Designing a minibinder against a DOD-type homing endonuclease domain

The target is a DOD-type homing endonuclease domain-containing protein from candidate division MSBL1, possibly represented here by just one domain. Its site centers on a strand running from G162 to L168, with R160 and R169 in flanking loops and K128, Y130 and E138 nearby in the fold. All structures and binding changes here are computed by a model, not measured.

Target sequence: MKLNGKIAELLGAIIGDGNLWSDDRHYRIELTGDPSLDASYFQYLSRIISNELGGNPRTKIRQRGLRIRVCSKELFEYFSDDLGIPVGSGKAKRVKIPKDVIRAHWKIKSRCLRGIADSDGSFFLSDKGYRRDYPTIEITTISKDLATQITAILEDRDFRVGFRDWVLREDWNTRYIISINGDEMYKKWIGEIGFSNPRHHQKLNKI

Starting binder: DDEEFARAIVRFLVRDVREYFRRYPELLERDIEIIARWRIWLRVGGRYIFVEMEARIRRGRIRFEYRYRGRRRRVEV

The binder has 77 residues, so every number above that belongs to the target. Its first strand pairs with the target's strand through backbone hydrogen bonds at I35, R37 and R39, while its first helix lies alongside. Each step is compared with the baseline, the best design so far.

Step 1 brings E19D and W38A, which, put simply, are predicted to make the binder stick more tightly. W38 lay against the target's R164 and W166, whereas A38 only grazes F163 and R164. D19 brushes the loop around K128, where E19 had no lasting contact. Binder Y20 now reaches E138 and R164, and R15 meets G129. Removing the bulky ring may let the helix settle, though neither swap is tested alone. Both enter the baseline.

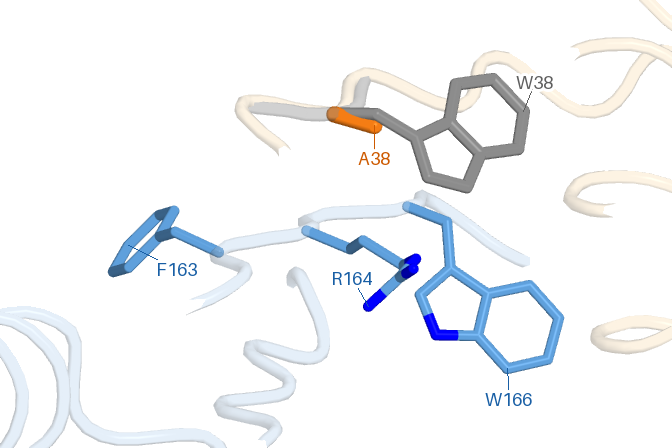
W38A beside target F163, R164 and W166, with the old side chain gray, the new one orange and target residues blue. These views use one predicted model apiece and draw its polar contacts as dashes; the text counts only contacts that most of the models share.

Step 2 tries D16Y and I34F, and per the model they probably lower affinity sharply. The model cannot place this variant reliably. Tyrosine lacks the charge for D16's salt bridge to R164, and phenylalanine may crowd the spot where I34 meets W166 and L168. Both are dropped.

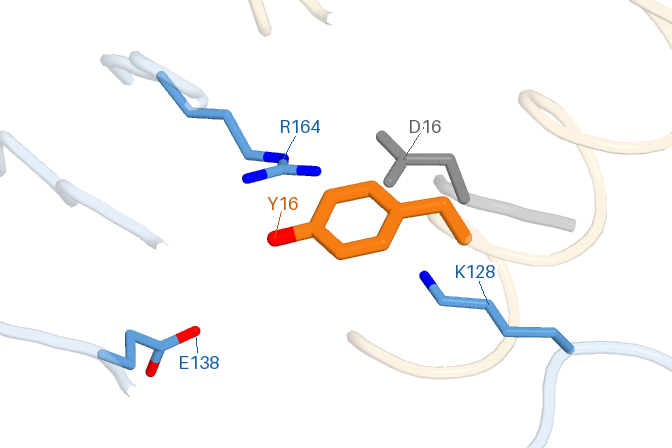
D16Y near target K128, E138 and R164, with the variant laid onto the earlier pose.

Step 3 introduces R15D and Y20L, which make for a better predicted binder. L20 gives up tyrosine's hydrogen bond to E138 and its contacts with R164 and I177, and rests on W166 instead, a plausible partner for a hydrocarbon side chain. D15 only skims G129, which R15 leaned on. Binder I32 gains L168, while F21 leaves W166. Credit cannot be divided, and both swaps carry forward.

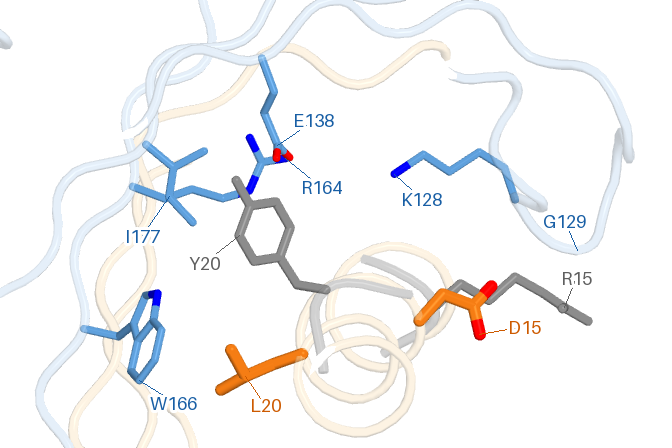
Y20L and R15D with target K128, G129, E138, R164, W166 and I177.

In step 4, E33I and R39L send predicted affinity far down, with no dependable pose. E33 sat loosely near V167 to R169, and R39 lay against F163 while bonding to its backbone. Leucine could keep that backbone bond, so lost side-chain reach or charge may matter more. The baseline stays.

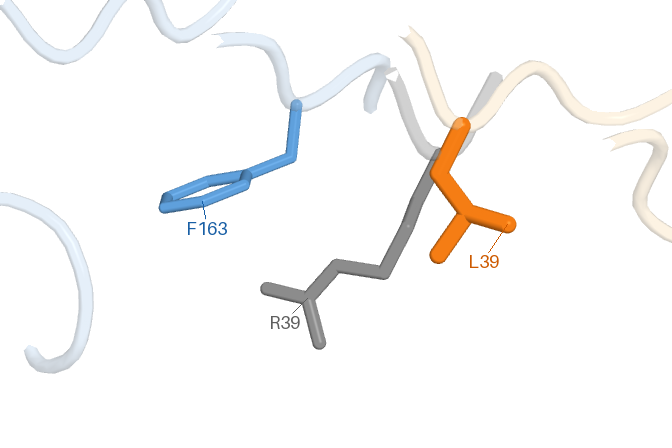
R39L beside target F163.

After I32L and A38L in step 5, modelled binding deteriorates greatly and the binder's placement becomes uncertain. Leucine changes the branching with which I32 met L168, and adds bulk where A38 lay close to F163 and R164. Either could spoil the fit, and neither is kept.

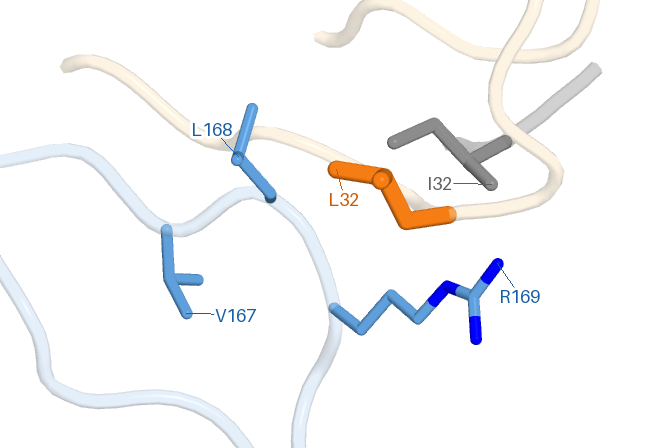
I32L near target V167, L168 and R169, with the variant laid onto the earlier pose.

Step 6 pairs Y24W with E33A, and the binder is expected to stick far less tightly. No trustworthy pose emerges. Tryptophan may be too large where Y24 met W166, and alanine removes a negative charge near R169. The pair is discarded.

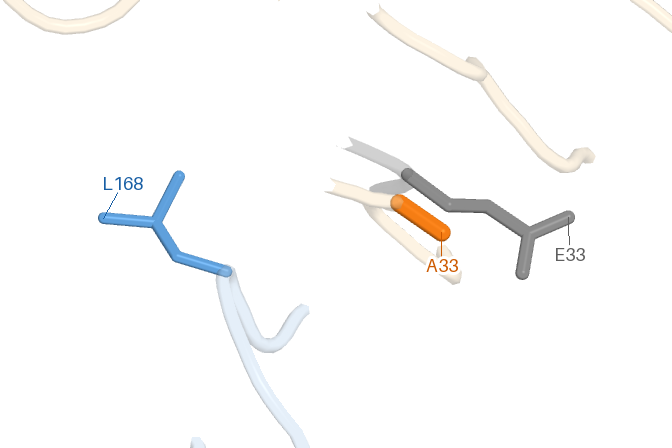
E33A near target L168.

Step 7 tests A38I alone, and the model says it probably cuts affinity steeply. I38 presses against R164, which alanine hardly reached, but binder I40 loses its own contact with that arginine. Together with steps 1 and 5, this suggests that position 38 suits a small side chain. Alanine stays.

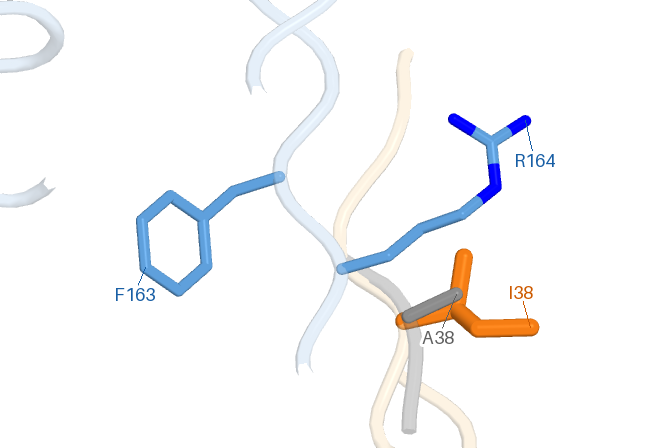
A38I beside target F163 and R164.

Step 8 applies I34M and Y48I, giving a much worse predicted binder with no reliable pose. Flexible methionine replaces the branched I34 against L168, and isoleucine cannot reproduce Y48's ring contact and hydrogen bond with R160. Either loss could be responsible, and neither swap is retained.

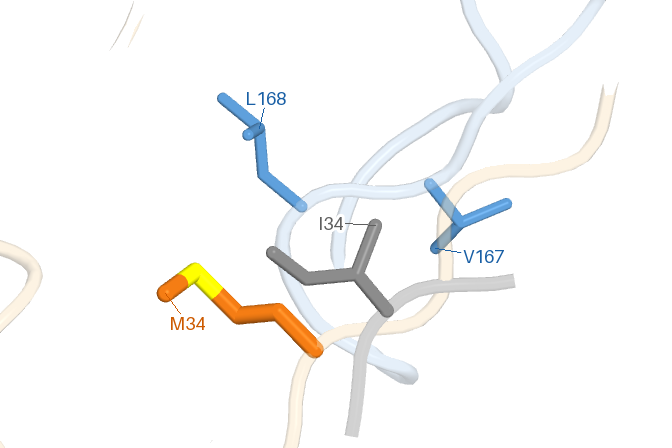
I34M beside target V167 and L168.

With A36L and A38I in step 9, computed affinity falls a long way, and the model finds no convincing placement. The alanines made only light contact, A36 with D165 and W166, and A38 with F163 and R164. Since A38I is damaging alone, this says little about leucine at 36. The baseline holds.

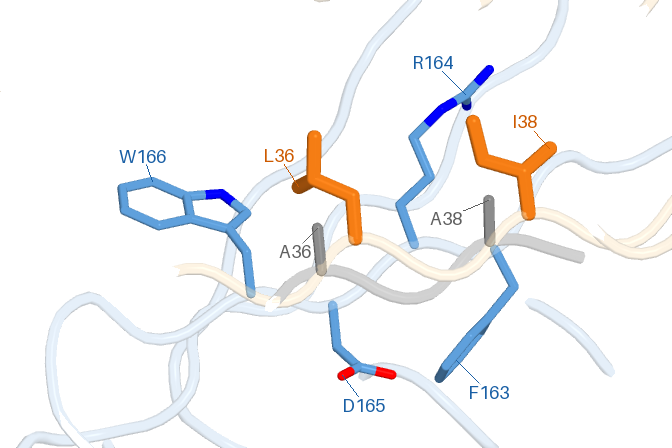
A36L and A38I along target F163 to W166, with the variant laid onto the earlier pose.

Following I32M and A36G in step 10, predicted binding worsens markedly. M32 only brushes L168 and R169, where I32 sat firmly on L168, and G36 stays marginal to D165 and W166. Binder Y24, L27 and I40 lose contact with W166, L168 and G162, respectively. Both new residues are more flexible, which may loosen the interface. Neither is adopted.

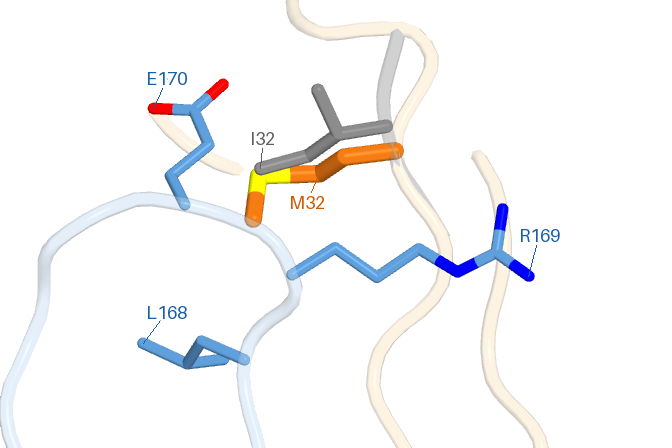
I32M near target L168, R169 and E170, with the old binder laid onto the new pose.

Step 11 makes L20K and Y48H, and the predicted grip becomes far weaker, leaving the pose unresolved. Lysine brings a charge where L20 made nonpolar contact with W166, and histidine shortens the side chain that reached R160. Their effects cannot be separated, and both are set aside.

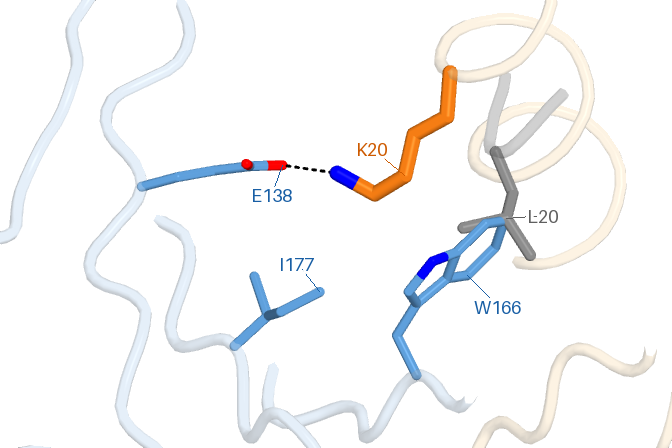
L20K near target E138, W166 and I177.

Step 12 tests A36Y, which according to the model probably boosts affinity greatly. Alanine scarcely reached D165 and W166, whereas tyrosine lies against R164 and W166 and hydrogen bonds to R164. Its ring and hydroxyl seem well matched to this neighboring arginine and tryptophan, offering what alanine, glycine and leucine cannot. As the only swap, it earns the credit and joins the baseline.

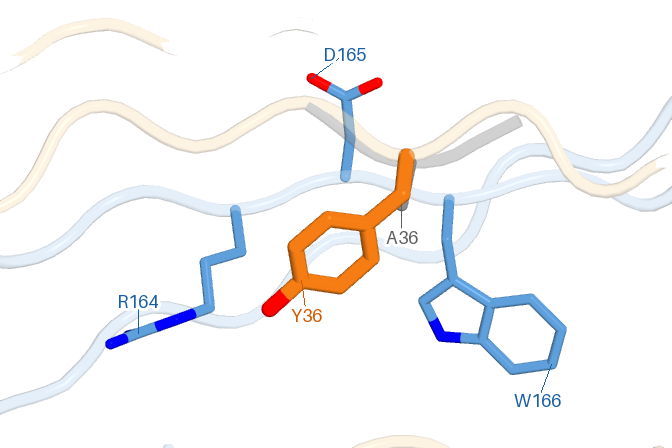
A36Y with target R164, D165 and W166.

Step 13 tries R58K, which leaves an essentially unchanged binder in the prediction. Neither residue makes lasting contact with the target from this spot on the binder's second strand, and the charge is conserved. The baseline keeps R58.

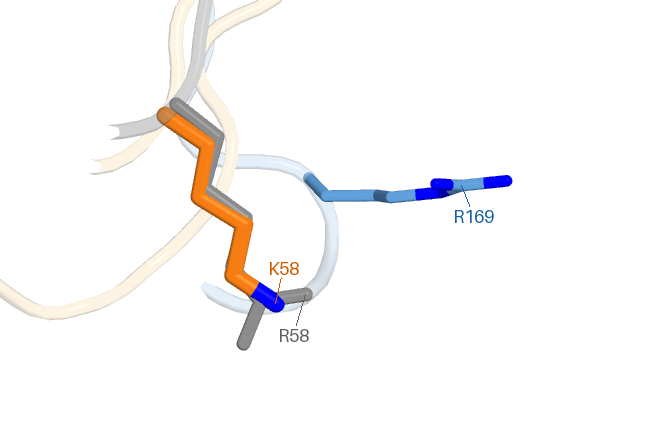
R58K, with target R169 shown.

In step 14, E33I and Y48Q take modelled affinity well down. In the current baseline, E33 forms a salt bridge and a backbone hydrogen bond with R169. I33 still touches R169 but makes neither. Q48 keeps contact with R160 and adds a hydrogen bond, and binder F12 and D16 pick up K128. These gains apparently cannot offset losing the acid, the aromatic ring or both. The pair is rejected.

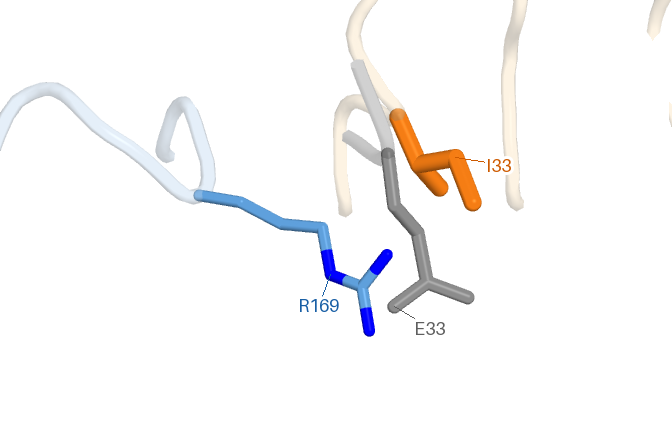
E33I beside target R169.

After R37E in step 15, predicted binding declines severely. The backbone bond to D165 survives, but the salt bridge gives way to adjacent negative charges, whose repulsion is the likely cause. Binder A8, F12 and D15 gain contacts with Y130, R164 and K128, respectively, while R23 loses its bridge to E138 and Y24 and L27 leave W166. R37 stays.

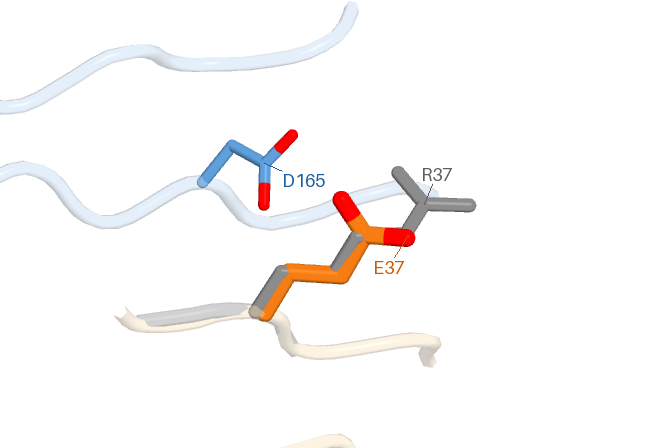
R37E beside target D165.

The best design overall comes from step 12 and carries R15D, E19D, Y20L, A36Y and W38A. It is predicted to bind far better than the start, with a confidently modelled interface.

Final binder: DDEEFARAIVRFLVDDVRDLFRRYPELLERDIEIIYRARIWLRVGGRYIFVEMEARIRRGRIRFEYRYRGRRRRVEV

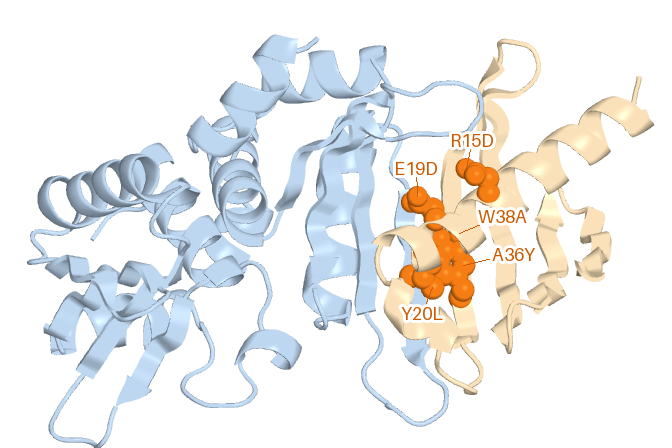
The final complex, with the target pale blue, the binder pale orange and side chains that differ from the start as orange spheres.

The predictions favor a binder that pairs its backbone with the target's strand at positions 33, 35, 37 and 39. The clearest side-chain preferences are tyrosine at 36 against R164 and W166, a small residue at 38, and a positive charge at 37 opposite D165. With less direct evidence, they favor nonpolar or aromatic residues at 20, 24, 27, 32 and 34 over W166 and L168, acids at 16 and 33 for R164 and R169, arginine at 23 for E138, and tyrosine at 48 against R160. They argue against bulk at 38 and an acid facing D165, and more tentatively against replacing the isoleucines at 32 and 34.